Biochemist: The target is an HSF-type DNA-binding domain-containing protein from the gambiae species complex: MAASELNVARLHFLLEVFEVAGNPENDSLKWSADGSLLIVNLPALALYLQSIISDPNPLVWFLQHLCGAGFAQCPLEAVGEAEYNAPPDHTVLFWHPHFHRNHAWFNYQWNSEHSPSPWHVPDNEE

The starting nanobody, numbered sequentially along its chain, is: QLQLVESGGGLVQAGGSMRLSCAASGSVSGYLVGWHRQAPGKQRELVAAIYGEFTYYDDSVKGRFTISRDNTKNTVYLQMNSLKVEDTAVYYCARTKGEGFPAGLYWGQGTQVTVSS

Modelled complex:
Amino acid sequence: MAASELNVARLHFLLEVFEVAGNPENDSLKWSADGSLLIVNLPALALYLQSIISDPNPLVWFLQHLCGAGFAQCPLEAVGEAEYNAPPDHTVLFWHPHFHRNHAWFNYQWNSEHSPSPWHVPDNEE
Amino acid sequence: QLQLVESGGGLVQAGGSMRLSCAASGSVSGYLVGWHRQAPGKQRELVAAIYGEFTYYDDSVKGRFTISRDNTKNTVYLQMNSLKVEDTAVYYCARTKGEGFPAGLYWGQGTQVTVSS
């Protein structure tokens, strides 16, 4: 398998993440106020992904792809409570130094092989 | 079924230029389209990609290669300048199969680019 296909899949995945996070009609993903953090509403994201991807564990699939691309989970204290709509135990934050609410992220070299950062969610609810 | 046909490859001297074309039997607008290459004994690599106004280039080709699109002809181009021997490869065009989260790629058959010293 070519690194070429991994790179394209990452670009495609992150493009969709970017479009969902920028869509005010979708409450599964949003940007922090400064545009530097990705705020994830876990139940909303699970429901959204269930309708559009066929993986048996859509939320795990998503988080593995996100962390496989080099994102790291941040503590909830990185944003104010007014910045997220869901309860704290339904909310996780992710960050990448090159993925922000501007289009420059598309030019970054997403083809790096690396060990994904660890992540966790509050429980195994879907 | 989407068909992708690459053309424009051939033999060129180092330092020269060449333009590849990828003609699609359907739309390229609204999809991620990429140029990939595979040199002998190497893994296939993404060289450049275009989506709407966004462009991506591998570091090895930045400043030398330019990807562009003509939506009325459903054609994507790769302009290759300042060619080097290490650019020798089979070049493939690929388009994403769907609009949304990844579902795979349609591939062209490839066109050979050979850069001689």

Structural biologist: All structures and outcomes here are computed predictions, untested by experiment.

Biochemist: What does F54V/G98I do to the binder's predicted affinity?

Structural biologist: It lowers it. In the starting binder, Phe54 of CDR2 rests against target Leu15, His103 and Phe106, while Gly98 of CDR3 only grazes target His12. The variant cannot be placed reliably, and neither edit can be blamed alone. The starting sequence remains the working design.

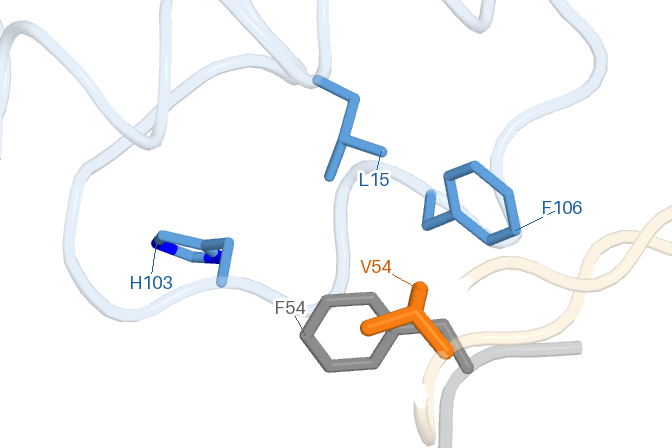
F54V beside target Leu15, His103 and Phe106, with the old side chain gray, the new one orange and target residues blue. In every panel, a dashed line is a polar contact in that particular model; the discussion ignores those that don't recur across predictions.

Biochemist: What is the verdict on F54L?

Structural biologist: Strongly beneficial, by prediction. Leu54 keeps target His103 and Phe106 but gives up Leu15. Binder Tyr51 gains contact with target Phe106, although binder Asp59 loses a hydrogen bond to target Gln109. Leucine's shape may let CDR2 settle more comfortably around Phe106. This becomes the working design.

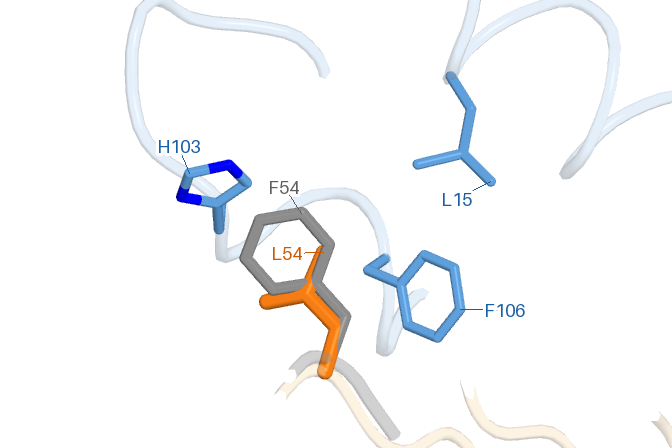
F54L with target Leu15, His103 and Phe106.

Biochemist: If we introduce L32E, should we expect the binder to improve?

Structural biologist: No, expect a steep decline. Leu32 in CDR1 nestles among target Leu11, His12, Leu15 and Phe106. With glutamate, no dependable complex emerges, probably because burying a charge in this largely nonpolar patch is costly. Leu32 stays.

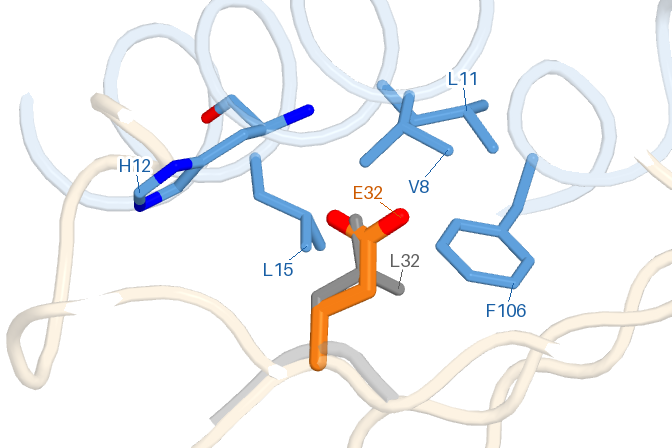
L32E overlaid on the earlier pose, with target Val8, Leu11, His12, Leu15 and Phe106.

Biochemist: After Y51N, is the binder predicted to attach better?

Structural biologist: No, it is predicted to attach far less well. Tyr51 in CDR2 lies against target Leu15 and Phe106 and hydrogen-bonds to Glu19. The variant's placement is uncertain. Asparagine can form hydrogen bonds too, but it probably lacks the reach and broad surface to do both jobs. Tyr51 is kept.

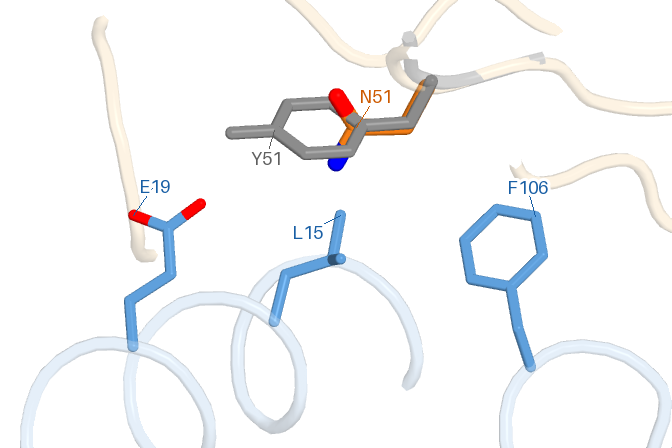
Y51N overlaid on the earlier pose, with target Leu15, Glu19 and Phe106.

Biochemist: Is F101K expected to enhance or reduce affinity?

Structural biologist: It is expected to reduce it. Phe101 in CDR3 occupies a mostly hydrophobic pocket formed by target Phe13, Glu16, Leu49, Ile52, Ile53, Trp61 and Phe62. Lys101 merely brushes target His12, presumably because its charge is better off in water. Binder Pro102 shifts from target His12 to Trp61, and binder Gly100 loses its backbone hydrogen bond to His12. The edit is dropped.

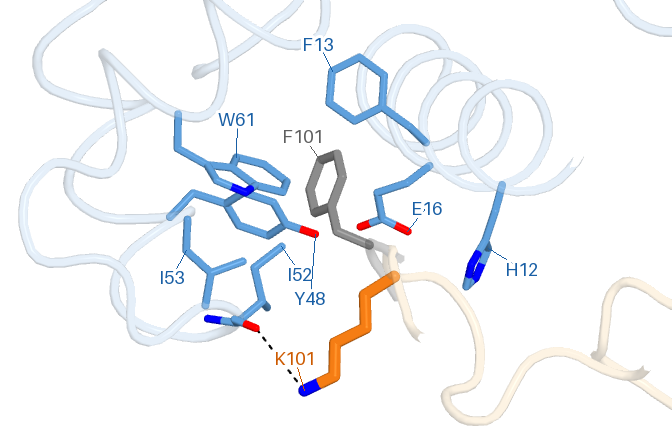
F101K with target His12, Phe13, Glu16, Tyr48, Ile52, Ile53 and Trp61.

Biochemist: How does predicted affinity change with L54I?

Structural biologist: It falls sharply. Ile54 still meets target His103 and Phe106, but contacts shift elsewhere. Binder Tyr51 leaves target Phe106 and leans on Glu19, binder His36 loses target Val8, and binder Gly98 loses a backbone hydrogen bond to target His12. Isoleucine branches closer to the backbone than leucine, which may alter how the nanobody sits. Leu54 stays.

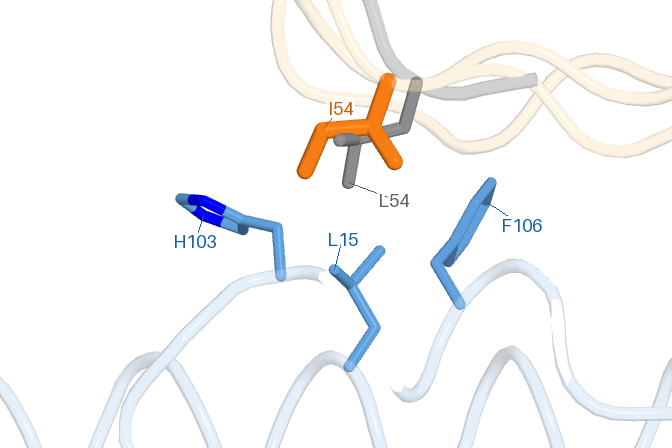
L54I with target Leu15, His103 and Phe106.

Biochemist: What does Y51L/E99V do to the modelled affinity?

Structural biologist: It lowers it greatly. Leucine cannot supply the hydrogen bond that binder Tyr51 makes to target Glu19, and it may cover Leu15 and Phe106 less well. Glu99 in CDR3 only skims target His12 and Glu16. That makes the tyrosine's loss the likelier cause, but the edits come together and the variant has no trustworthy pose. Neither is kept.

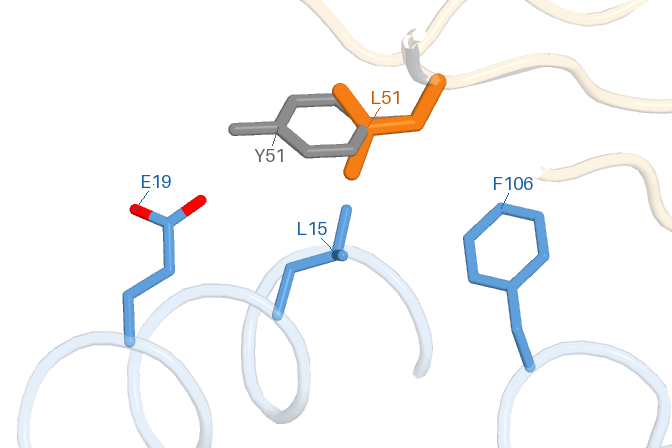
Y51L overlaid on the earlier pose, with target Leu15, Glu19 and Phe106.

Biochemist: And the verdict on L32I/D58T?

Structural biologist: Predicted to be beneficial. Ile32 remains hydrophobic and holds target Leu11, His12 and Leu15, though not Phe106 in this model. In CDR2, Asp58 hydrogen-bonds to target Gln109, whereas Thr58 hardly reaches it. Binder Tyr56 gains target Tyr108, and binder His36 loses target Val8. These mixed changes do not clearly explain the gain, and neither edit can take sole credit. Both enter the working design.

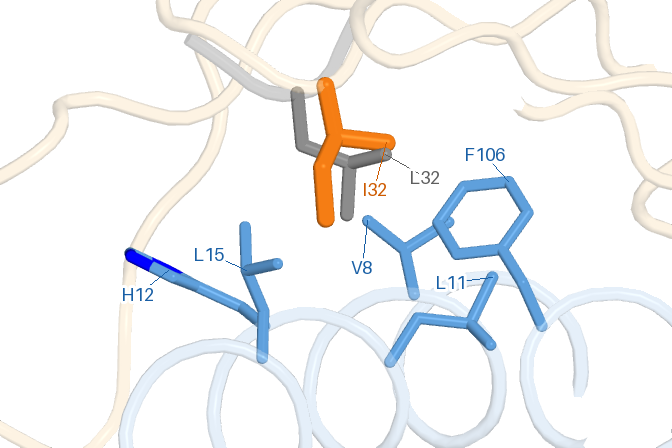
L32I with target Val8, Leu11, His12, Leu15 and Phe106.

Biochemist: Should we expect an improvement from Y51D/L54W?

Structural biologist: No, expect a large decline. Aspartate replaces the ring lying on target Leu15 and Phe106 with a negative charge that Glu19 may repel. Tryptophan may be too bulky for the space Leu54 occupies beside target His103 and Phe106. The modelled complex is unreliable, and this round cannot separate the two effects. Both edits are left out.

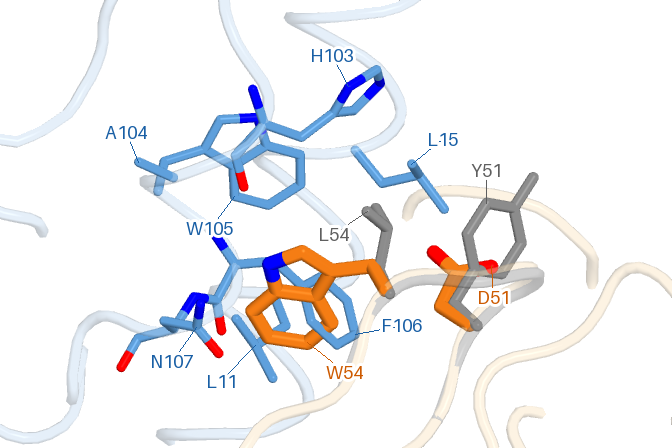
Y51D/L54W overlaid on the earlier pose, with target Leu11, Leu15 and His103 through Asn107.

Biochemist: Does the binder attach better after I50D?

Structural biologist: No, predicted attachment is much weaker. Ile50 in CDR2 has only a glancing contact with target Phe106, so its interface role does not explain the size of the drop, and the variant finds no convincing placement. The isoleucine may support the nanobody's own fold next to Tyr51, which a charge could disturb. Ile50 stays.

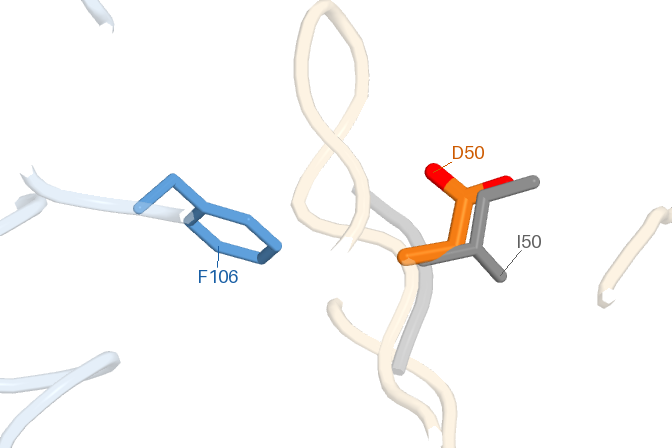
I50D overlaid on the earlier pose, with target Phe106.

Biochemist: Is T96Q expected to be affinity-enhancing or affinity-reducing?

Structural biologist: Expected to be strongly reducing. Thr96 in CDR3 sits against target His12. Glutamine is also polar, but longer, and may not fit so close to the target helix. That remains an inference, since its contacts cannot be assigned with confidence. The working design keeps Thr96.

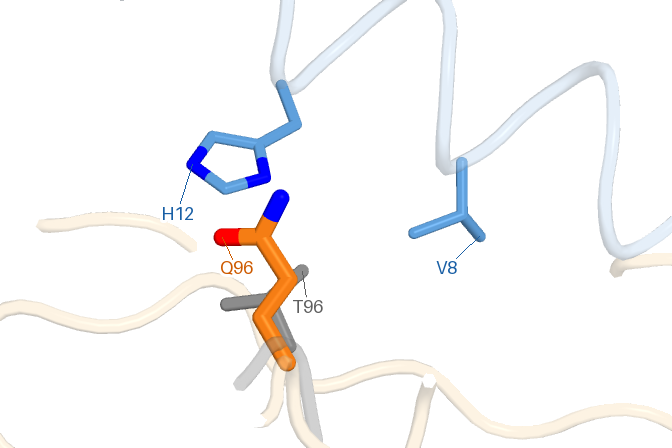
T96Q overlaid on the earlier pose, with target Val8 and His12.

Biochemist: Describe the change in predicted affinity from F101R.

Structural biologist: Predicted affinity falls steeply. In the working design, Phe101 contacts target Phe13, Glu16, Ile52, Ile53 and Trp61, while the arginine variant has no well-defined binding position. Although Glu16 offers an opposite charge, both lysine and arginine fare poorly, suggesting that the pocket's nonpolar lining matters more. Phe101 is retained.

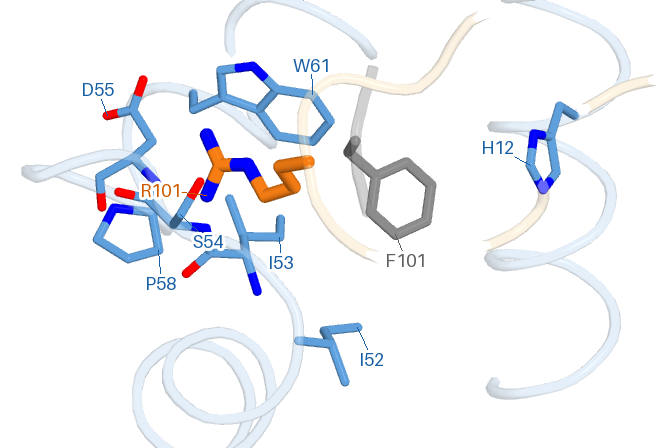
F101R overlaid on the earlier pose, with target His12, Ile52, Ile53, Ser54, Asp55, Pro58 and Trp61.

Biochemist: What does P102E do to the computed affinity?

Structural biologist: It raises it. Pro102 in CDR3 rests on target Trp61. Glu102 keeps that contact, adds target Ile53, and hydrogen-bonds to both the side chain and backbone of target Ser54. Its own backbone bonds to target His12. Binder Phe101 also gains target Val17 and Tyr48, and binder Ala103 gains target Ala9. Replacing proline frees a backbone NH and may let the loop seat more deeply, while the carboxylate finds a polar partner. The edit joins the working design.

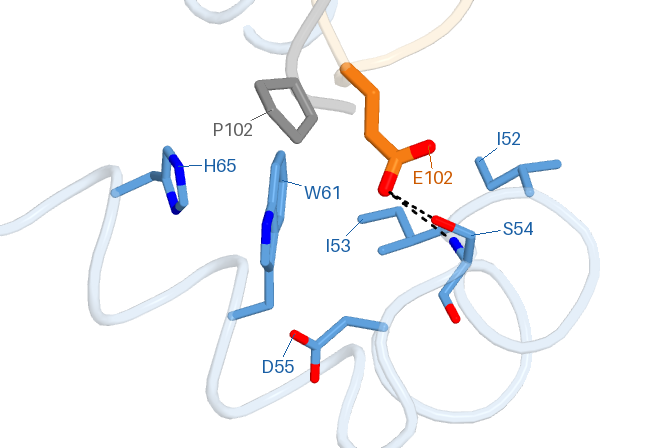
P102E with target Ile52, Ile53, Ser54, Asp55, Trp61 and His65.

Biochemist: What is the verdict on T58L?

Structural biologist: Neutral, according to the prediction. Threonine and leucine alike make only marginal contact with target Gln109, so the extra hydrophobic surface probably has little to lie against. The working design keeps Thr58.

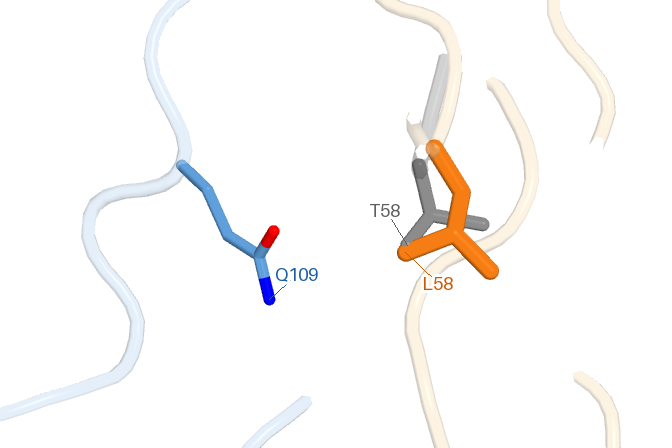
T58L with target Gln109.

Biochemist: If we introduce Y56G, should the binder improve?

Structural biologist: No, expect a decline. Tyr56 in CDR2 spreads across target Phe106, Asn107, Tyr108 and Gln109, whereas glycine just brushes the first two. The binder seems to shift: its His36 gains target Val8, its Ala49 meets target Phe106, and its Tyr57 backbone bonds to target Asn107. But target Ser4 loses its hydrogen bond with binder His36 and its contact with binder Leu46, and binder Tyr51 no longer bonds to target Glu19. The gains apparently fail to cover the losses, and Tyr56 stays.

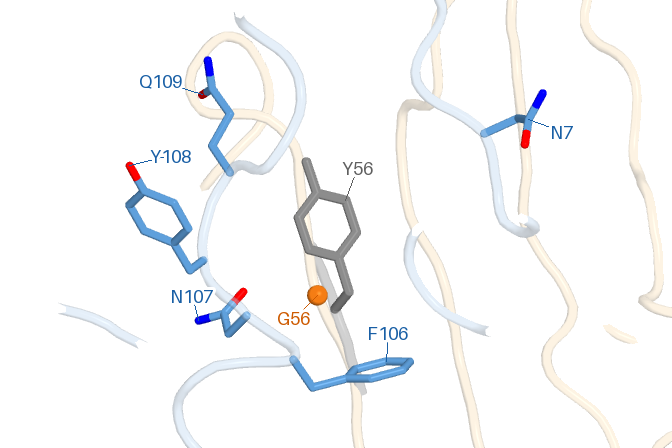
Y56G with target Asn7, Phe106, Asn107, Tyr108 and Gln109.

Biochemist: After Y57L/F101L, does the binder attach better than before?

Structural biologist: No, it is predicted to attach less well. In CDR2, Leu57 makes a backbone hydrogen bond to target Asn107, which Tyr57 scarcely contacts. Leu101 keeps target Glu16, Ile52, Ile53 and Trp61 but loses Phe13, Val17, Tyr48, Leu49 and Phe62. Binder Glu102 also loses target Ile53 and both bonds to Ser54. An underfilled pocket is a plausible cause, though this round does not isolate it. Neither edit is carried forward.

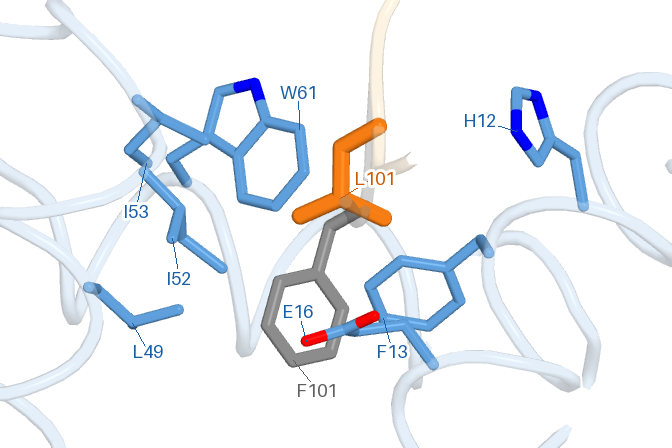
F101L with target His12, Phe13, Glu16, Leu49, Ile52, Ile53 and Trp61.

Biochemist: Which design ranks best overall?

Structural biologist: The one carrying L32I/F54L/D58T/P102E, which is predicted to be far better than the start and has a confidently modelled interface. Its sequence is: QLQLVESGGGLVQAGGSMRLSCAASGSVSGYIVGWHRQAPGKQRELVAAIYGELTYYTDSVKGRFTISRDNTKNTVYLQMNSLKVEDTAVYYCARTKGEGFEAGLYWGQGTQVTVSS

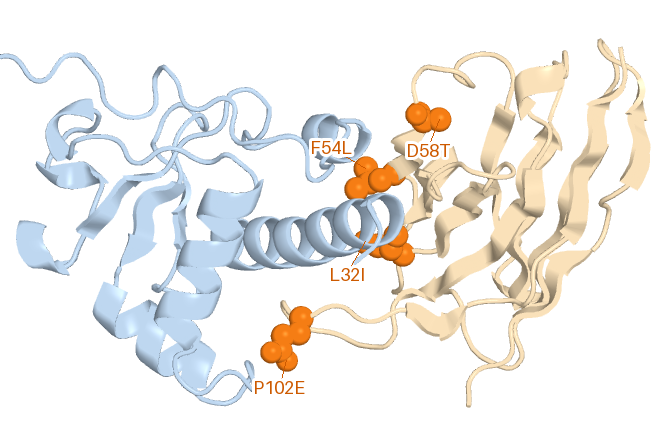
The whole final complex, with the target pale blue, the binder pale orange and the side chains of L32I/F54L/D58T/P102E as orange spheres.

Biochemist: What does this target want from a binder?

Structural biologist: The predictions favor well-fitted hydrophobic side chains in two areas, with hydrogen bonds around them. In one, binder Phe101 fills the pocket lined by target Phe13, Ile52, Ile53 and Trp61, while binder Glu102 bonds to target Ser54 beside it. In the other, around target Leu11, Leu15 and Phe106, they favor an aliphatic residue at binder position 32, leucine at 54, and tyrosines at 51 and 56, the first reaching target Glu19 and the second covering Phe106 through Gln109. Between these areas, the binder's compact Thr96 and its CDR3 backbone hold target His12.

The predictions argue against acidic residues at binder positions 32 and 50, basic ones at 101, smaller replacements for the tyrosines at 51 and 56, and glutamine at 96. Shape counts as well as chemistry: even isoleucine is a poor substitute for leucine at 54, whereas position 58, at the edge, accepts threonine or leucine about equally.